Biochemist: The target is the phage gp6-like head-tail connector protein from Alistipes indistinctus.

Target sequence: MVTVARIETGDSKITIDEVKSYIHLIGNERDDELQVMLDAAIAAVEDYCNISLRPTTWKLSQDLATDNQKLFYPPVIEVVSINDYDGLQLQYKVLQDIVYIDTASSFICTYKTGEAEDANRYKAAVLAYTGLLFDGNDDNNSFNIVMSRYLPYRML

Starting binder: MSKHIKKKYKETKKILWKEHEEDPNLSSGIVMVMINLVKKAIAAGMTDEDADALVELAKKIKNLSQIEFLRALLDFVKEVKKKNQ

Here is the predicted structure of the unmutated complex.
Amino acid sequence: MVTVARIETGDSKITIDEVKSYIHLIGNERDDELQVMLDAAIAAVEDYCNISLRPTTWKLSQDLATDNQKLFYPPVIEVVSINDYDGLQLQYKVLQDIVYIDTASSFICTYKTGEAEDANRYKAAVLAYTGLLFDGNDDNNSFNIVMSRYLPYRML
Amino acid sequence: MSKHIKKKYKETKKILWKEHEEDPNLSSGIVMVMINLVKKAIAAGMTDEDADALVELAKKIKNLSQIEFLRALLDFVKEVKKKNQ
């Protein structure tokens, strides 16, 4: 089984001022609420598309002994470390978002991703979903409508 | 940060990550948003009594939608900030 989890996230380039412009919100009274909804929308789009929209550090655990592994949430900027379950450092090479382990092993990979290249495509979905969340529309139907309208293709 | 707050913070994170394991609609990304709000409450000067209330709020995650819970966490952060300024 492969599991992947965010360890640390940096700031997105998408701003609450852009969200305010999109939803026609005037004033700063609800900035903290809007920021929370924006952060939630960014995470939702990242998960839906299997991409990163902000600097992120990940921990991937591969339980199956293997000699290669595709890393998730591209673009992969850096592989920090790969260790087996006993803590021994493994020898590896990285090509784009794939790690190749010299000898097949189960392992834990710590790696970093950056912001996806086609940010404008994803930005529209983020802005639209933030508006829906801000209005209290957090059901699966609202999510699916935004994602299907703005992101007809996703990375799987 | 007091020992009590450290303990309650760890307990809160455990509750949130357990809900991620049990609810397929609660992603790790959303849990990280929740944890960041908890960190903001701590930075705002959360007391031992606030930490007890935080754990009780975290337990309500099963009974709330994700947005309802995020708003409740944000309100919690606002109340901590208000008490200290």
């Amino acid at each position: 089984m492969v599991t992947v989890a965010r360890i640390e996230t940096g700031d997105s380039k998408i701003t609450i001022d852009e969200v305010k412009s999109y939803i026609h919100l005037i004033g700063n009274e609800r900035d903290d609420e809007l920021q929370v909804m924006l952060d939630a929308a960014i995470a939702a789009v990242e998960d839906y598309c299997n991409i990163s929209l902000r600097p992120t550090t990940w921990k991937l655990s591969q339980d199956l002994a293997t000699d290669n592994q595709k890393l998730f949430y591209p673009p992969v900027i850096e592989v920090v470390s790969i260790n087996d379950y006993d803590g021994l450092q493994l020898q590896y090479k990285v090509l784009q978002d794939i790690v190749y382990i010299d000898t097949a092993s189960s392992f834990i990979c710590t790696y970093k991703t950056g912001e996806a290249e086609d940010a404008n495509r994803y930005k529209a979905a983020v802005l639209a979903y933030t508006g829906l969340l801000f209005d209290g529309n957090d059901d699966n139907n609202s999510f699916n409508i935004v994602m299907s309208r703005y992101l007809p293709y996703r990375m799987l | 940060m007091s020992k009590h707050i450290k303990k309650k913070y760890k307990e809160t994170k455990k509750i949130l990550w357990k809900e991620h394991e049990e609810d397929p609609n609660l992603s790790s990304g959303i849990v990280m948003v929740m944890i960041n709000l908890v960190k903001k409450a701590i930075a705002a000067g959360m007391t031992d009594e606030d930490a007890d209330a935080l754990v009780e709020l975290a337990k309500k995650i099963k009974n709330l939608s994700q947005i309802e819970f995020l708003r409740a966490l944000l309100d919690f952060v606002k109340e901590v900030k208000k008490k200290n300024q």

Structural biologist: Every structure and binding effect discussed here is a computed prediction rather than a measurement.

Biochemist: In the binder's second helix, V33 rests against the target's D39. What does V33F do?

Structural biologist: It is predicted to bind far worse than the starting design, which remains the incumbent. No reliable bound arrangement emerges. The likely trouble is size, with an aromatic ring too bulky for the space that valine occupies.

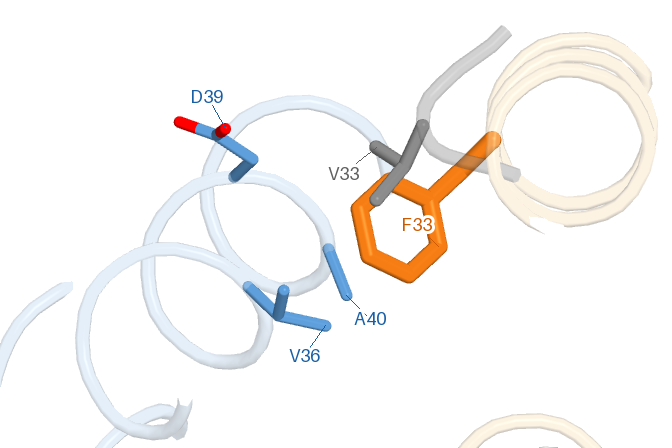
V33F beside target V36, D39 and A40, with the old side chain gray, the new one orange and target residues blue. In every panel, a dashed line is a polar contact in that particular model; the text counts only contacts that most of the models share.

Biochemist: In the same helix, binder S28 hydrogen-bonds to target R6. What about S28N?

Structural biologist: Predicted affinity is essentially unchanged, so serine stays. Asparagine also hydrogen-bonds to R6, suggesting that either small, neutral polar group can do this job.

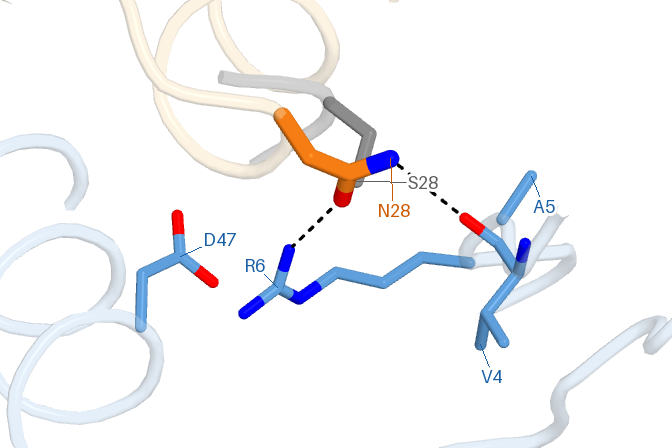
S28N with target V4, A5, R6 and D47.

Biochemist: E68, in the binder's fourth helix, has no persistent contact with the target. How does E68S fare?

Structural biologist: It is predicted to bind about as well as the incumbent and is not kept. Serine makes no lasting contact either, which probably explains the indifference. Elsewhere, the backbone of binder G29 picks up a hydrogen bond to target D47, without evident benefit.

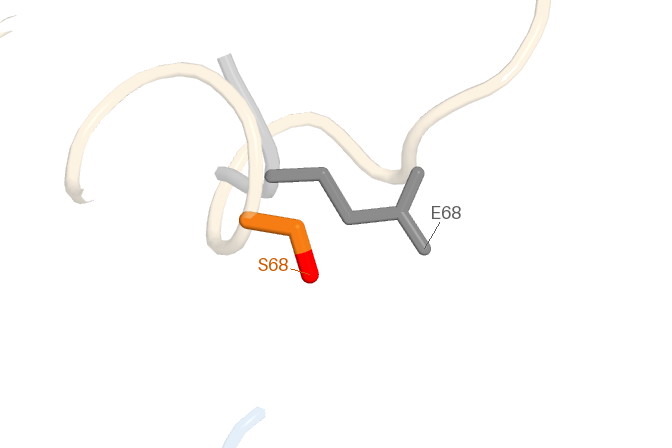
E68S, with no target residue near enough to be drawn.

Biochemist: Back in the second helix, binder M32 lies against target R6. What happens with M32T?

Structural biologist: There is no real predicted gain or loss, and methionine stays. Threonine still touches R6, while binder S27 and the G29 backbone add contacts with target D47. Methionine's length seems dispensable here.

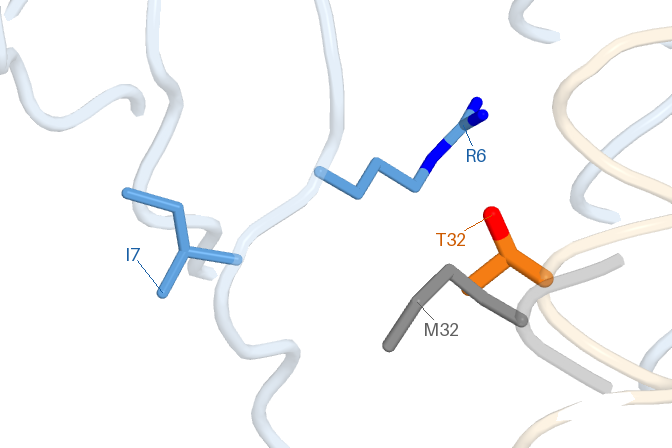
M32T with target R6 and I7.

Biochemist: N25, in a binder loop, only grazes target N140. And N25H?

Structural biologist: Predicted affinity holds level, and the incumbent stands. Histidine brushes N140 just as lightly, so this position is probably too peripheral for the replacement to matter.

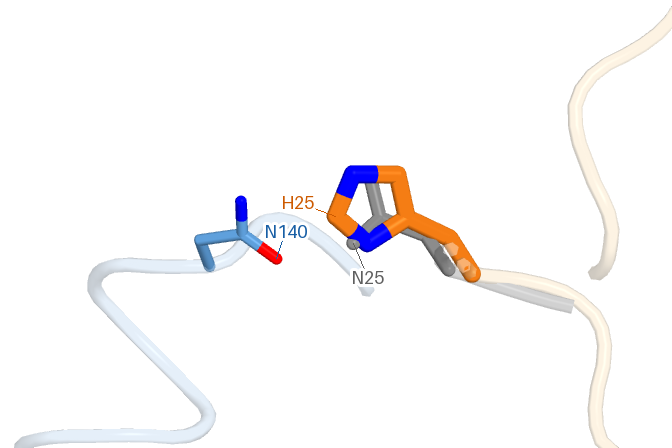
N25H with target N140.

Biochemist: Binder L70, in the fourth helix, packs against target V36. What comes of L70W?

Structural biologist: A large predicted loss, so leucine stays. The variant cannot be placed on the target with any certainty. Leucine against valine is a compact hydrophobic contact, and tryptophan's double ring plausibly pushes the surfaces apart.

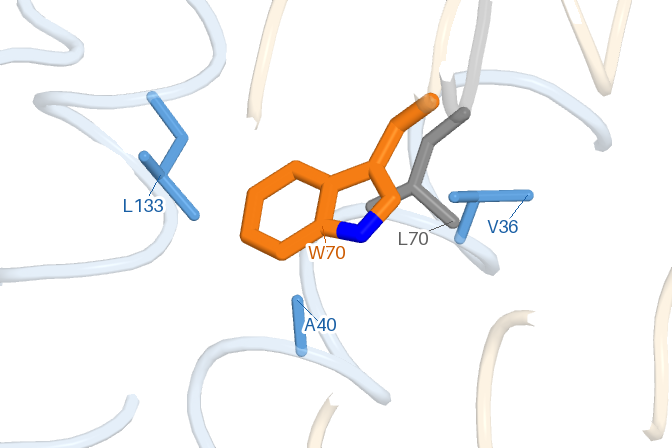
L70W with target V36, A40 and L133.

Biochemist: One helical turn along, binder L74 touches target D32, E33 and V36. How about L74F?

Structural biologist: It is predicted to bind worse and is set aside. Phenylalanine keeps D32 and E33 but loses V36. Binder L70 also comes away from V36, and binder M32 from target R6, although the G29 backbone gains a hydrogen bond to target D47. I infer that the ring, while hydrophobic, has the wrong shape and disturbs the surrounding fit.

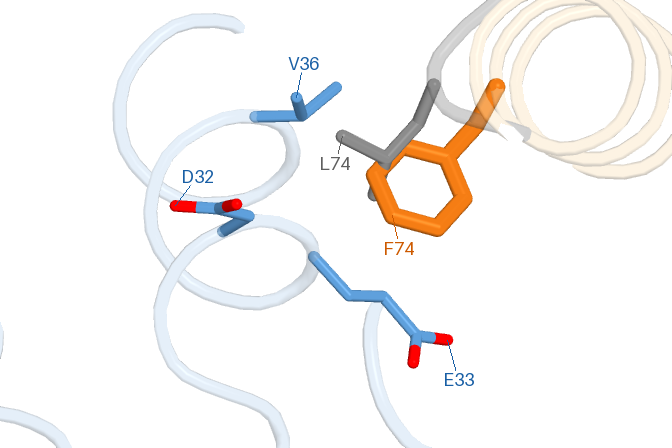
L74F with target D32, E33 and V36.

Biochemist: Returning to binder M32 and its contact with target R6, what does M32K do?

Structural biologist: Predicted affinity falls sharply, and the incumbent is unchanged. There is no trustworthy complex to inspect, but lysine would bring a positive charge close to arginine. Since neutral threonine is tolerated, repulsion is a reasonable explanation.

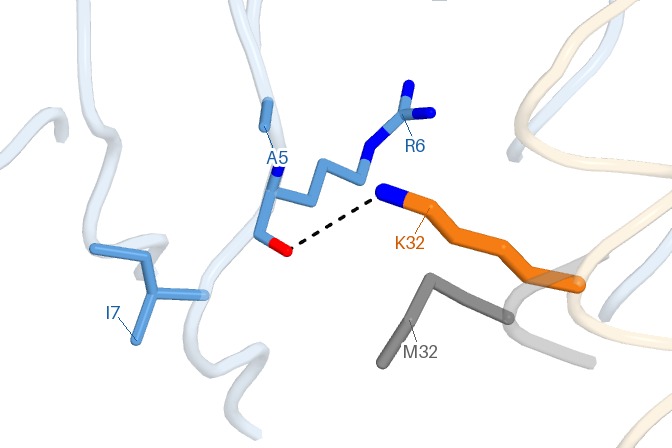
M32K with target A5, R6 and I7.

Biochemist: And M32V, at that same binder position against target R6?

Structural biologist: It is predicted to bind much like the incumbent, which we retain. Valine preserves the packing with R6. Taken together, methionine, threonine and valine suggest that the site accepts uncharged side chains of different lengths.

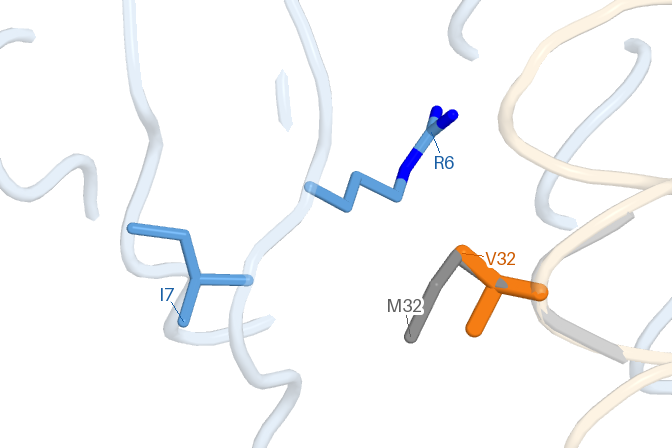
M32V with target R6 and I7.

Biochemist: L74Q replaces the binder leucine that lies across target D32, E33 and V36. What is the result?

Structural biologist: A steep predicted loss, with no dependable binding geometry, so L74 stays. Despite the acidic neighbors, a polar amide seems a poor substitute for a hydrocarbon surface. With the phenylalanine result, this suggests that both leucine's shape and its nonpolar character matter.

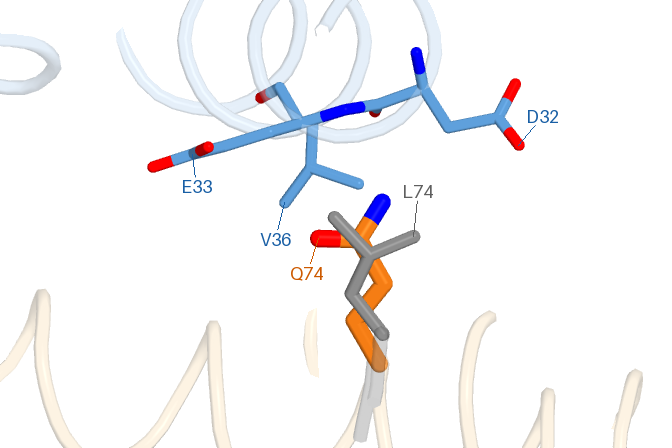
L74Q with target D32, E33 and V36.

Biochemist: R71, in the binder's fourth helix, forms a salt bridge with target E33 and a hydrogen bond to the backbone of target F134. It also sits near the like-charged target R30. What does R71D do?

Structural biologist: The variant is predicted to bind far worse and is dropped. It finds no convincing position on the target. Aspartate might ease the repulsion from R30, but it is short, cannot donate that hydrogen bond, and would oppose E33. Those costs presumably dominate.

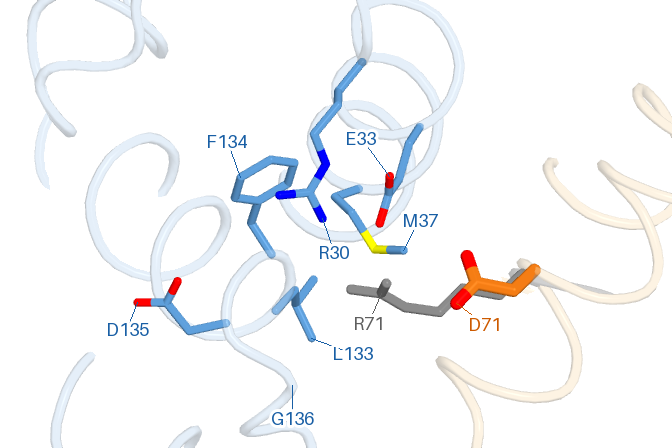
R71D with target R30, E33, M37, L133 and F134.

Biochemist: What if binder R71, with those links to target E33 and F134, is replaced through R71H?

Structural biologist: Predicted affinity falls, though less severely than with aspartate, and arginine stays. Again the bound arrangement is uncertain. Histidine is shorter and mostly neutral, so it probably supplies neither the reach nor the charge, while avoiding aspartate's repulsion from E33.

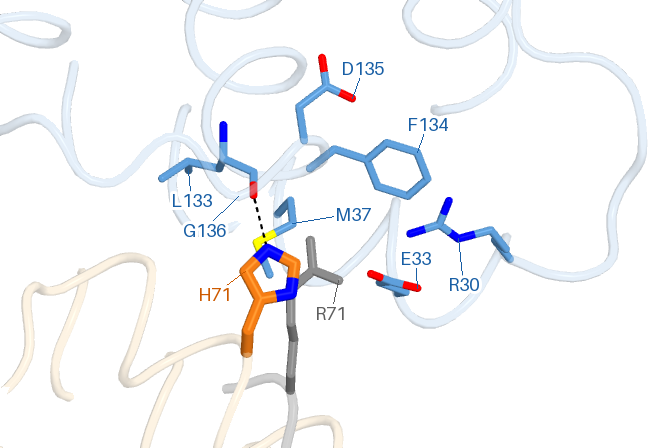
R71H with target R30, E33, M37, L133 and F134.

Biochemist: Further along that helix, binder K78 makes a salt bridge with target D32. How does K78R fare?

Structural biologist: It brings a large predicted gain and becomes the incumbent. Arginine pairs with both D32 and E33, probably because its broad guanidinium group can engage neighboring carboxylates together. Contacts shift elsewhere too. Binder S28 now packs against target A5 and hydrogen-bonds to the R6 backbone, and binder M32 reaches target I7. Meanwhile, binder I67 loses its backbone hydrogen bond to target D138, and binder L74 leaves target V36. The benefit may therefore include a different seating of the whole binder.

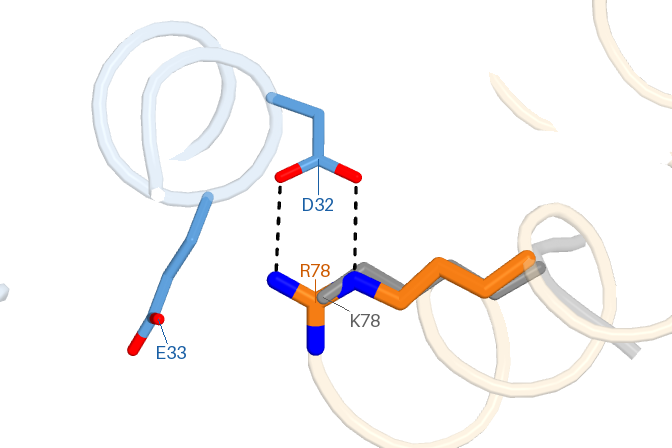
K78R with target D32 and E33.

Biochemist: With binder R78 now bridging target D32 and E33, what does R78F do?

Structural biologist: Predicted affinity drops far below the incumbent's, so R78 is retained. Phenylalanine makes no stable contact with the target. Binder K81 forms a salt bridge with D32 instead, but apparently cannot compensate. This acidic patch seems to call for a positive charge at position 78.

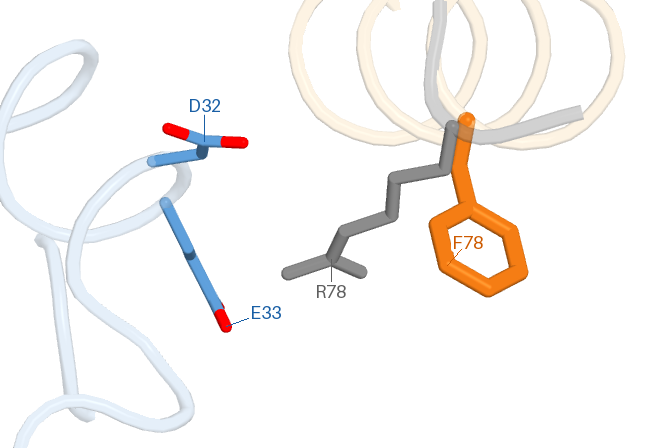
R78F with target D32 and E33.

Biochemist: In the second helix, binder L37 sits against target V36. What about L37I?

Structural biologist: It is predicted to bind much worse, and leucine stays. Isoleucine still touches V36, so the local contact does not explain the loss. Elsewhere, binder S28 loses target A5 and the R6 backbone, and binder M32 loses target I7. The backbones of binder Q66 and I67 hydrogen-bond to target D138, and binder L74 returns to V36. This largely undoes the shifts that accompany K78R, so perhaps branching close to the backbone changes how the helix sits.

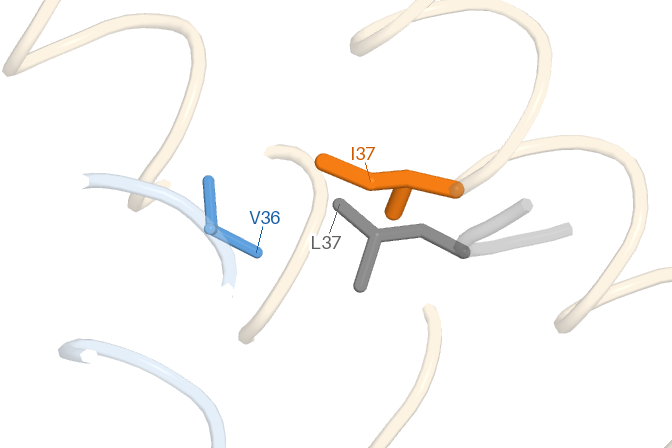
L37I with target V36.

Biochemist: In the incumbent, binder S28 packs against target A5 and R6, and hydrogen-bonds to both the side chain and backbone of R6. What happens with S28D?

Structural biologist: Predicted affinity rises, and this variant becomes the incumbent. Aspartate keeps the A5 contact and the bond to the R6 backbone, and forms a salt bridge with R6. Binder N36 also gains a hydrogen bond to target T9, and binder R71 adds packing against target E33. The charge pairing probably outweighs repulsion from the nearby target D47. That fits the lack of effect from neutral asparagine, although that comparison comes from a binder without K78R.

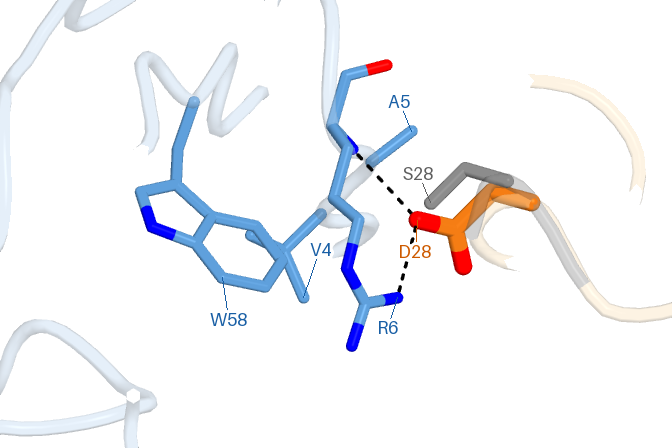
S28D with target V4, A5, R6 and W58.

Biochemist: Which design comes out best overall?

Structural biologist: The one carrying S28D+K78R. It is predicted to bind far better than the starting design, and its interface is modelled with confidence.

Final binder: MSKHIKKKYKETKKILWKEHEEDPNLSDGIVMVMINLVKKAIAAGMTDEDADALVELAKKIKNLSQIEFLRALLDFVREVKKKNQ

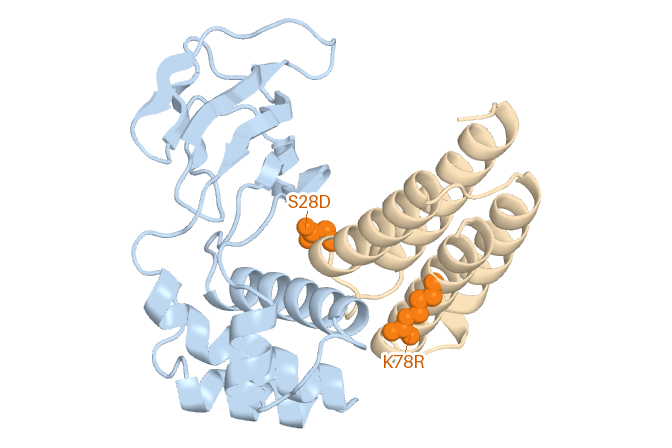
The whole final complex, with the target pale blue, the binder pale orange and the side chains that differ from the start as orange spheres.

Biochemist: So what does this target want from a binder?

Structural biologist: The predictions favor complementary charges around a closely fitted hydrophobic center. On the binder's fourth helix, they favor arginine at 78 for target D32 and E33, and arginine at 71 for E33 and the F134 backbone. On the second helix, they favor aspartate at 28 for target R6, with an uncharged residue at 32, where methionine, threonine and valine perform alike in the starting design.

Between these, the predictions favor valine at binder position 33 against target D39, leucines at 37 and 70 against target V36, and leucine at 74 against target D32 and E33. Binder I30 on target A40, N36 on target T9, and I67 on target M37, L133 and D138 complete the interface, though no variant tests them. The replacements at binder positions 25 and 68 make little difference.

The predictions argue against aromatic bulk at binder positions 33, 70 and 74, a polar amide at 74, lysine beside target R6, and giving up the positive charge at 71 or 78. Even isoleucine for leucine at 37 is disfavored, so shape appears to matter as much as hydrophobicity.